The target is a methyltransferase from Eubacteriales, or possibly one domain of it: MNKLTIEIYLPAVLQRFDVQVPADMKLSQITQLVSEALAQLSGSLYSADTFPILCDQKSGEILNINMTAWDLGLRNGSRLMLI

The starting binder is an antibody Fv with a heavy chain (HC) and a light chain (LC): VH: QVQLQESGPGLVKPSETLSLTCTVSGGSISIRKVWWGWIRQPPGKGLEWIGSIMYVGVARYNPSLKSRVTISVDTSKNQFSLKMNSMTAADTAVYYCARELLYRDTSNGGQYSVYFDYWGQGTLVTVSS VL: QSALTQPPSVSGAPGQRVAISCTGSSANIGGGNFVHWYQQLPRTAPKLLIYGNSNRPSGVPDRFSGSQSGTSASLVITGLQPEDEADYFCQSQEGNTTIPVFGTGTKVTVL

The predicted pose of the binder on its target:
């Protein structure tokens, strides 16, 4: 299974994290898993909830949750924002 | 209850830049998952989304306007602003600021949608020489 | 940006039922994009009336209802009142994005 390394900007703590996600995983599942991981990595300064949202970091575009990371065009080094 | 109020000049000369500010009261502008938008309405016509910004400064723009629009936010003043360059008579409109929320119904597997629950009263901007 | 198509006007007598269509395509409403509705009374700002196809915010009378089917959405006003005379706009989004797209607007006249 191909994995992608994605940079996630977490504005709640003004920090950036690199995470690995399966390329064929739907963004809905990625968003939930990433939010839980970053809640732990931020020392609980970011609180995961049932409604986390991933956006493109530059354009602010909210990513379609029903598409896979690969079909969304995400690649190694893609930069996203978690809100 | 959150309230929004537009401010700025009502008259702009052709080719000049429109500058509007929206002041948010009754709540903080610095809210996760909330966007702050600008929408305009030419007299007697429909509504056109210009763009929206979230409190960290990331903005989304209407592609047809993106080349001449800048939206900014000043969290210390609880305000966000619109600049639109190269104004023409076609830009004469009432300009609204609005709070933009996200909607999703997980039971239908639907994608996120945005809608505007609170609107300012609007300010008429006339482009005339 | 392409607009969603609405009839320019509809009319009804007090107490009657009127319906306003909002017609899109398979790329928006037909692709599962939600529809929201706004009421704009004369010389006022738009007011949110319906969100997520059919949800009424607090304070909106239950005589307003929304629905979606296929590539279209509908706003229904039952028990039409004189204060319902206004412009009504639907709103969805373009394609797979969150770019808002508004309908062409419908003037409701109460006879």
């Amino acid at each position: 299974m191909n994995k992608l390394t994605i940079e996630i900007y977490l504005p709640a703590v003004l920090q950036r994290f690199d995470v690995q996600v399966p390329a064929d995983m739907k963004l809905s599942q990625i968003t939930q898993l990433v939010s839980e991981a970053l809640a732990q990595l931020s020392g609980s300064l970011y609180s995961a909830d049932t409604f986390p949202i991933l956006c493109d970091q530059k354009s602010g575009e909210i990513l379609n949750i029903n598409m896979t990371a690969w079909d969304l065009g995400l690649r190694n080094g893609s930069r996203l924002m978690l809100i | 209850q959150v309230q929004l109020q537009e401010s700025g000049p009502g008259l702009v000369k052709p080719s000049e830049t429109l500058s509007l500010t929206c002041t948010v009261s009754g709540g903080s502008i610095s809210i996760r998952k909330v966007w702050w938008g600008w929408i305009r309405q030419p007299p007697g016509k429909g509504l056109e989304w210009i763009g929206s910004i979230m409190y960290v400064g990331v903005a989304r723009y209407n592609p047809s306007l993106k080349s001449r629009v800048t939206i900014s936010v000043d969290t210390s003043k609880n305000q966000f602003s619109l600049k639109m360059n190269s104004m023409t008579a076609a830009d004469t409109a009432v300009y609204y600021c609005a709070r933009e929320l996200l909607y999703r119904d997980t039971s239908n597997g639907g994608q996120y949608s945005v809608y505007f629950d609170y609107w300012g009263q609007g300010t008429l901007v006339t482009v005339s020489s | 940006q392409s607009a969603l198509t609405q009839p320019p006007s509809v009319s009804g007598a007090p107490g009657q039922r009127v319906a306003i269509s909002c017609t899109g395509s398979s790329a928006n409403i037909g692709g599962g994009n939600f529809v929201h509705w706004y009421q704009q009374l004369p010389r006022t700002a738009p007011k949110l009336l319906i969100y997520g196809n059919s949800n009424r915010p607090s304070g909106v009378p239950d005589r307003f209802s929304g629905s979606q089917s296929g590539t279209s959405a509908s706003l229904v006003i039952t028990g039409l009142q004189p204060e319902d005379e206004a412009d009504y706009f639907c709103q969805s989004q373009e394609g797979n994005t969150t770019i808002p797209v508004f309908g062409t607007g419908t003037k409701v006249t109460v006879l």

The site combines strand residues of the target, including I53, M81 and I83, with loop residues such as P11, D49, F51 and the stretch from G60 to N66. At the start, all three HC CDRs reach this surface, and the LC contributes through CDR-L3.

Numbering is sequential along each chain, and binder residues carry the prefix HC or LC. Every structure and binding outcome here is a prediction from a modeled interface, not a measurement.

## Variant 1: HC M54L

HC M54, in CDR-H2, packs against target M81 and I83. Introducing M54L is predicted to raise binding, and this variant becomes the running best.

The leucine keeps I83 but loses M81, so the contacts alone do not explain the gain. A branched side chain with fewer conformations than methionine may cost less to hold in place.

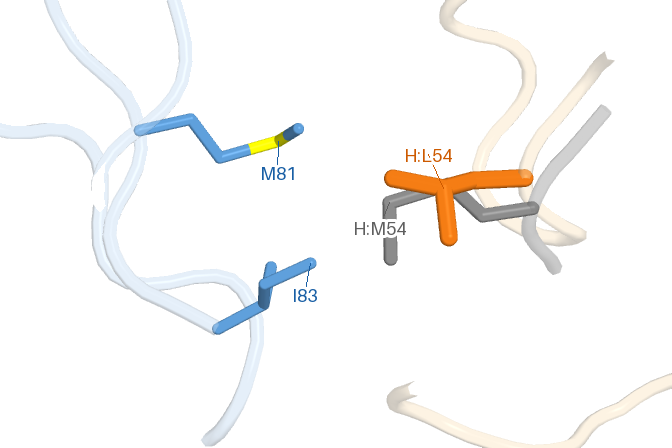
HC M54L beside target M81 and I83, with the old side chain in gray, the new one in orange and target residues in blue. These views use one predicted model apiece and draw its polar contacts as dashes; some don't hold up in repeat predictions, and the text doesn't count them.

## Variant 2: HC W35P

In the running best, HC W35 of CDR-H1 lies against target I62 and I83. When W35P is scored against that design, its predicted binding is far worse.

The model yields no reliable pose, so there are no new contacts to read. Proline removes a broad aromatic surface and also constrains the backbone, and either could be responsible. HC W35 stays.

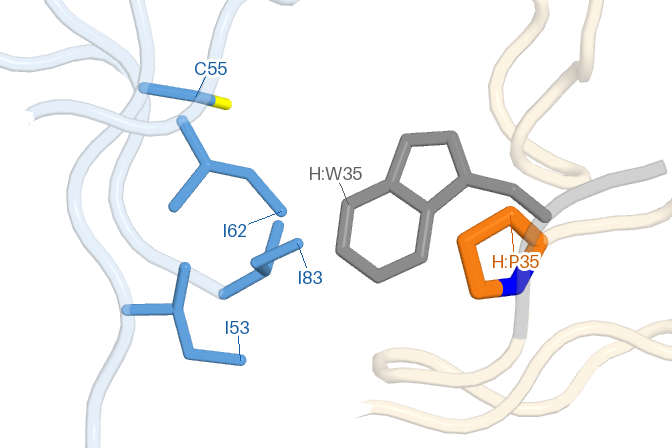
HC W35P with target I53, C55, I62 and I83.

## Variant 3: HC W35L

Leucine now replaces the same tryptophan, the partner of target I62 and I83. In silico, W35L should lower affinity sharply.

Again the complex cannot be placed with confidence, and tryptophan is retained. Leucine is hydrophobic and leaves the backbone unconstrained, so the likeliest cause common to both results is the loss of the large, flat indole ring.

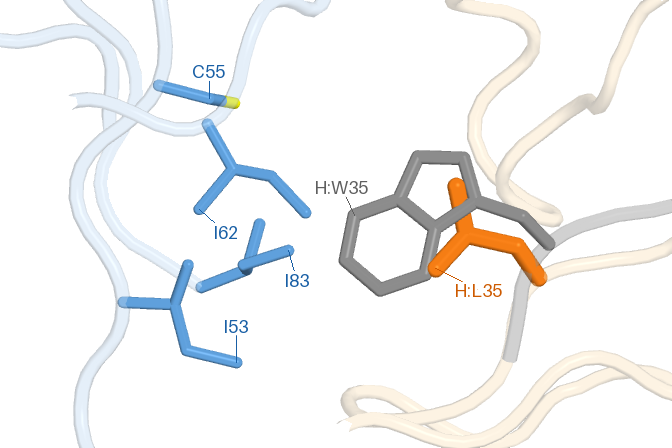
HC W35L with target I53, C55, I62 and I83.

## Variant 4: HC L102I

HC L102, in CDR-H3, currently rests on target I53. In the model, L102I appears to boost binding, and it joins M54L in the running best.

Isoleucine reaches both I53 and I62 of the target, suggesting that a branch nearer the backbone fits this hydrophobic patch better. Other contacts shift too. HC R32, K33 and W35 pick up target I83, F51 and G60, respectively, while HC W35 loses I62, HC L54 loses I83, and LC N96 loses a backbone hydrogen bond to target N64.

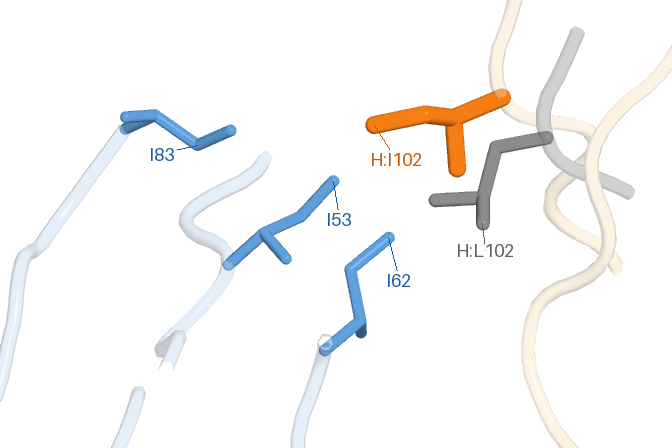
HC L102I with target I53, I62 and I83.

## Variant 5: HC Y112P

HC Y112, also in CDR-H3, covers target I53, I62 and I65. Introduce Y112P and what you get is a predicted improvement in binding, so the substitution is carried forward.

Proline touches the same residues with a much smaller ring. HC R104 gains a hydrogen bond to the backbone of target P52, and LC T98 gains packing against target E61 and a hydrogen bond to the I62 backbone, although HC K33 loses its bond to the target F51 backbone. Proline may stiffen the loop in a useful shape while letting its neighbors settle closer.

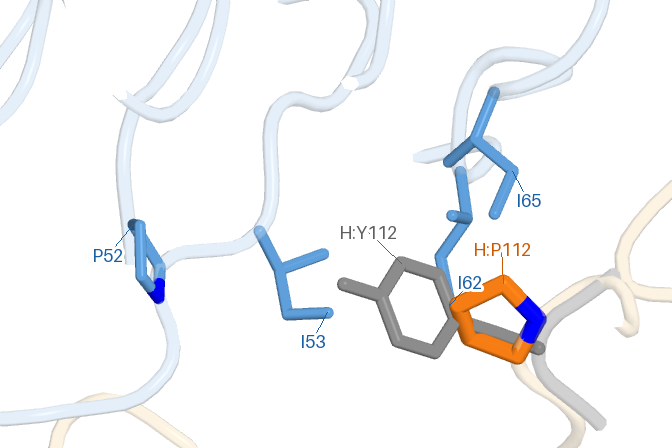
HC Y112P with target P52, I53, I62 and I65.

## Variant 6: HC G110E

HC G110, in CDR-H3, only grazes target I65. Introducing G110E is expected to leave binding about where it is.

Glutamate is just as peripheral, and its charge presumably faces solvent with little to gain or disturb. The running best keeps glycine.

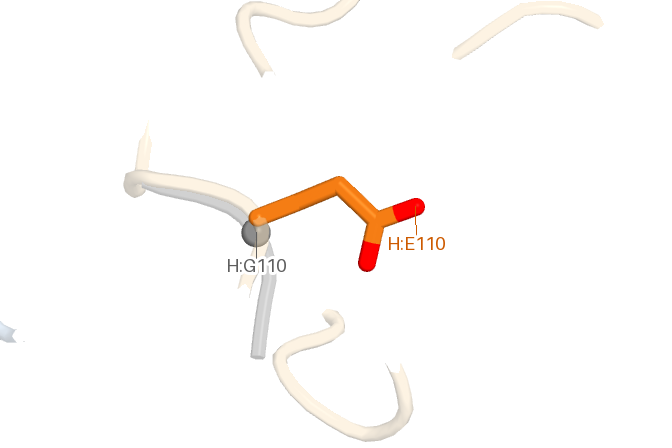
HC G110E, with no target residue near enough to be drawn.

## Variant 7: HC A59P

HC A59, in CDR-H2, makes only glancing contact with target K58 and S59. Scored against the running best, A59P is judged equivalent in predicted binding and is not adopted.

Proline brushes target G60 as well, but remains at the margin. HC Y55 and R104 lose their hydrogen bonds to the target backbone at P11 and P52, and LC T98 stops packing against target E61. The contacts do not reveal why these losses cost so little.

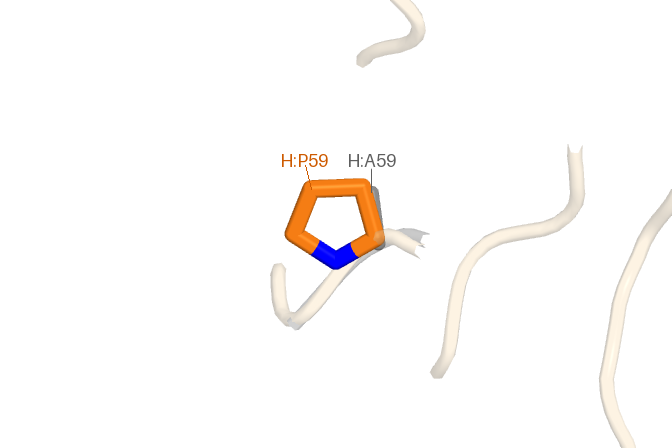
HC A59P, shown without target residues because none lies close enough.

## Variant 8: HC V56L

HC V56, in CDR-H2, sits against target Y9 and P11. In silico, V56L should lower affinity, so valine stays.

Leucine keeps P11 but loses Y9. Next door, HC Y55 loses its hydrogen bond to the target P11 backbone, while HC R32 and W35 part from target Y46 and M81. The longer side chain probably displaces the loop from a spot that valine already fills.

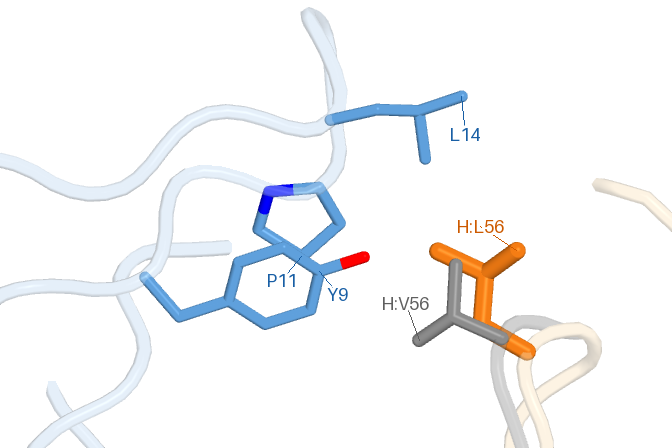
HC V56L with target Y9, P11 and L14.

## Variant 9: HC R32M

HC R32, in CDR-H1, forms a salt bridge with target D49 in the starting design, but in the running best it simply packs against target Y46. In the model, R32M appears to be neutral and is not kept.

Methionine turns to target P11 and I83. Meanwhile HC Y55 and LC T98 lose hydrogen bonds to target P11 and E61, and HC P112 loses target I62. The new hydrophobic packing may just offset these losses, and the positive charge seems dispensable.

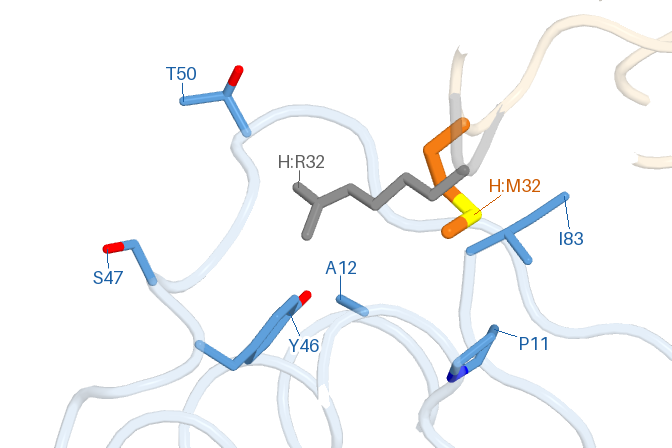
HC R32M with target P11, A12, Y46, S47, T50 and I83.

## Variant 10: HC R60K

HC R60, in CDR-H2, lies over target G60. Introduce R60K and the predicted result is a decline in binding, so arginine remains.

Lysine only skims target S59 and G60. HC R32 also loses target Y46, and LC T98 loses its hydrogen bond to the target I62 backbone. Since the charge is conserved, shape is the likelier cause: arginine's flat guanidinium group can cover the exposed backbone of a glycine better than a lysine tip can.

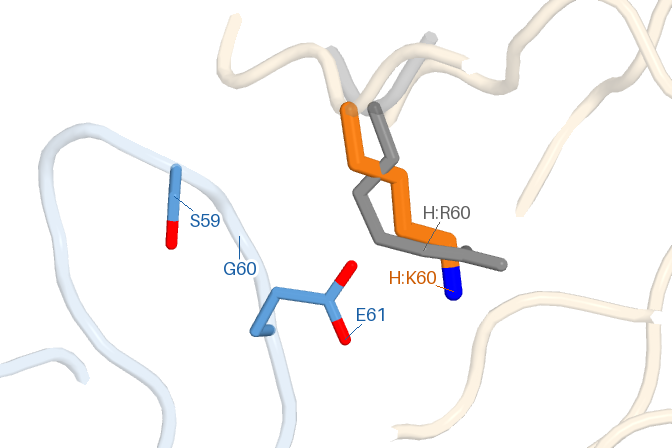
HC R60K with target S59, G60 and E61.

## Variant 11: LC T98R

LC T98, in CDR-L3, packs against target E61 and I62. It hydrogen bonds to E61 through both backbone and side chain, and also to the I62 backbone. Introducing T98R is predicted to lower binding severely, and threonine is kept.

Arginine retains only the bond to the I62 backbone and forms no salt bridge with E61. HC Q111 trades a hydrogen bond to the target L63 backbone for one to N64, and LC N96 loses its bond to target N64. A long side chain seems unable to reproduce threonine's close fit, even with a complementary charge nearby.

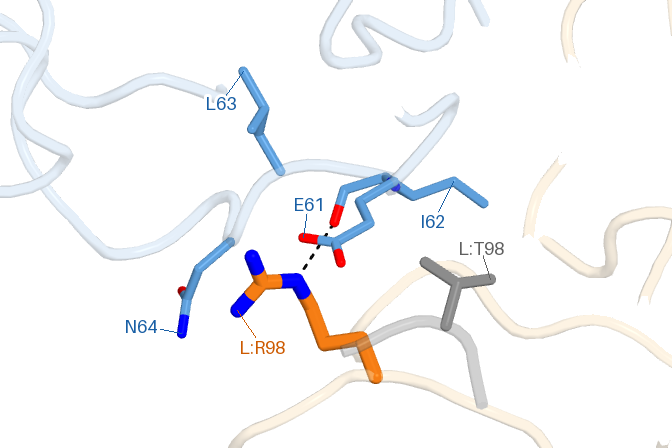
LC T98R with target E61, I62, L63 and N64.

## Variant 12: HC R104K

HC R104, in CDR-H3, packs against target F51 and hydrogen bonds to the P52 backbone. Against the running best, the predicted binding of R104K is judged about equal, and arginine stays.

Lysine preserves both interactions. In contrast to HC position 60, this one seems to need only a long aliphatic stem ending in a hydrogen bond donor.

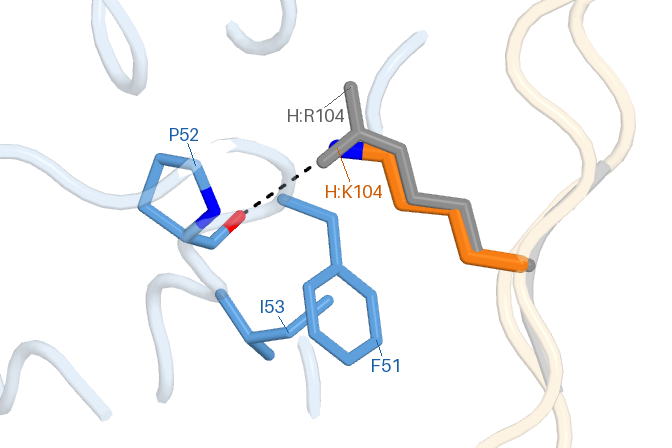
HC R104K with target F51, P52 and I53.

## Variant 13: HC I102L

HC I102 touches target I53 and I62, and I102L restores the original leucine, now with HC P112 present. In silico, this should lower affinity, so isoleucine is retained.

Leucine holds I62 but loses I53. HC R32 and K33 lose their packing against target Y46 and F51, and HC R104 loses its bond to the target P52 backbone. Isoleucine is thus favored in both backgrounds, probably because its shape spans the two target isoleucines.

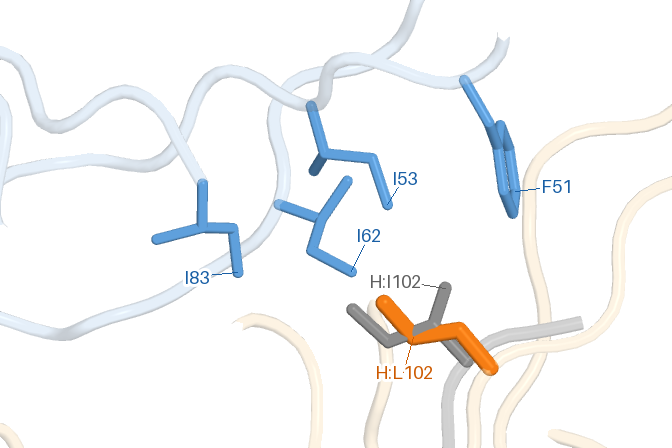
HC I102L with target F51, I53, I62 and I83.

## Variant 14: HC R32V

HC R32 still rests against target Y46. In the model, R32V appears to boost binding, and this variant becomes the running best.

Valine packs against target A12 and I83, with the other contacts undisturbed. Methionine also reaches I83, but at the expense of contacts elsewhere. The advantage therefore seems to come from being compact as well as hydrophobic.

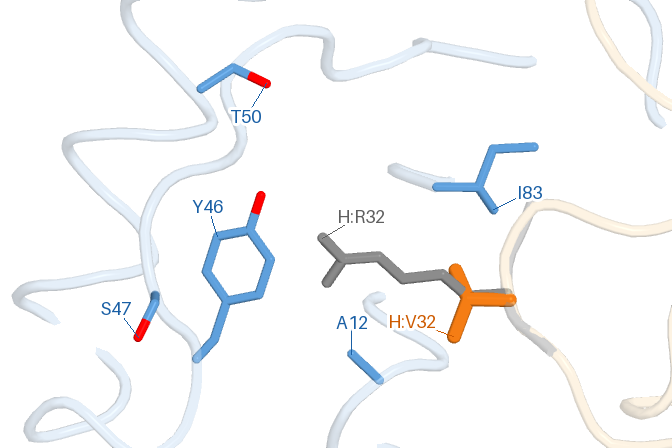
HC R32V with target A12, Y46, S47, T50 and I83.

## Variant 15: LC T98W

LC T98 retains its packing and hydrogen bonds with target E61 and I62. Introduce T98W and what you get is a steep predicted decline in binding, so threonine stays.

Tryptophan packs against I62 but makes none of the hydrogen bonds, and HC I102 and P112 both lose contact with target I62. As with arginine, bulk probably disrupts a tight polar fit, here disturbing CDR-H3 as well.

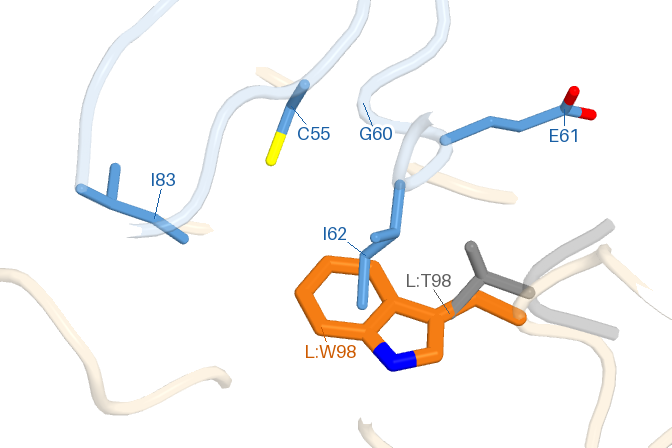
LC T98W with target C55, G60, E61, I62 and I83.

## What the target asks of a binder

The best design overall carries HC R32V/M54L/L102I/Y112P with an unchanged LC. It has a confidently modeled interface and is predicted to bind far better than the start.

Its sequence is: VH: QVQLQESGPGLVKPSETLSLTCTVSGGSISIVKVWWGWIRQPPGKGLEWIGSILYVGVARYNPSLKSRVTISVDTSKNQFSLKMNSMTAADTAVYYCARELIYRDTSNGGQPSVYFDYWGQGTLVTVSS VL: QSALTQPPSVSGAPGQRVAISCTGSSANIGGGNFVHWYQQLPRTAPKLLIYGNSNRPSGVPDRFSGSQSGTSASLVITGLQPEDEADYFCQSQEGNTTIPVFGTGTKVTVL

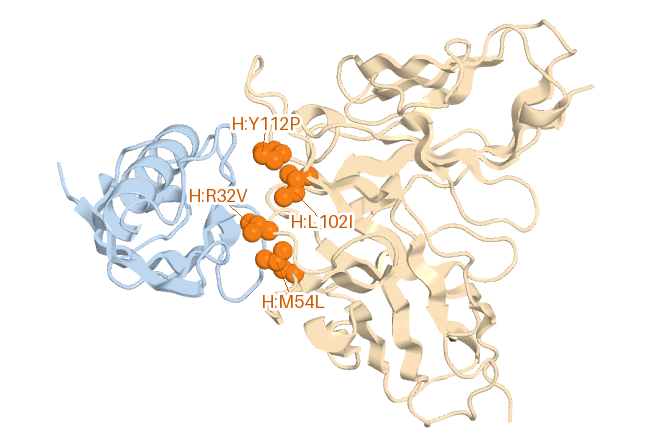
The whole final complex, with the target in pale blue, the binder in pale orange and side chains that differ from the start as orange spheres.

The predictions favor closely fitted hydrophobic side chains over the target's nonpolar surface. HC I102 and P112 cover target I53 and I62, with the proline also reaching I65. HC V32 meets target A12 and I83, HC V56 meets Y9 and P11, and HC L54 and V58 now lie against M81. Among these compact residues, HC position 35 needs its large tryptophan, which spans target G60, M81 and I83.

Polar contacts complete the interface. The predictions favor a small hydrogen bonding threonine at LC 98 against target E61 and I62, and arginine at HC 60 over target G60, while HC 104 accepts arginine or lysine beside target F51 and P52. The final model also has a salt bridge from HC K33 to target D49, and hydrogen bonds from HC Y55, HC Q111 and LC N96, although none of these positions is varied.

The changes to avoid, by these predictions, are shrinking HC W35, enlarging LC T98, placing leucine at HC 56 or 102, and placing lysine at HC 60. The substitutions tried at the peripheral HC positions 59 and 110 make little predicted difference.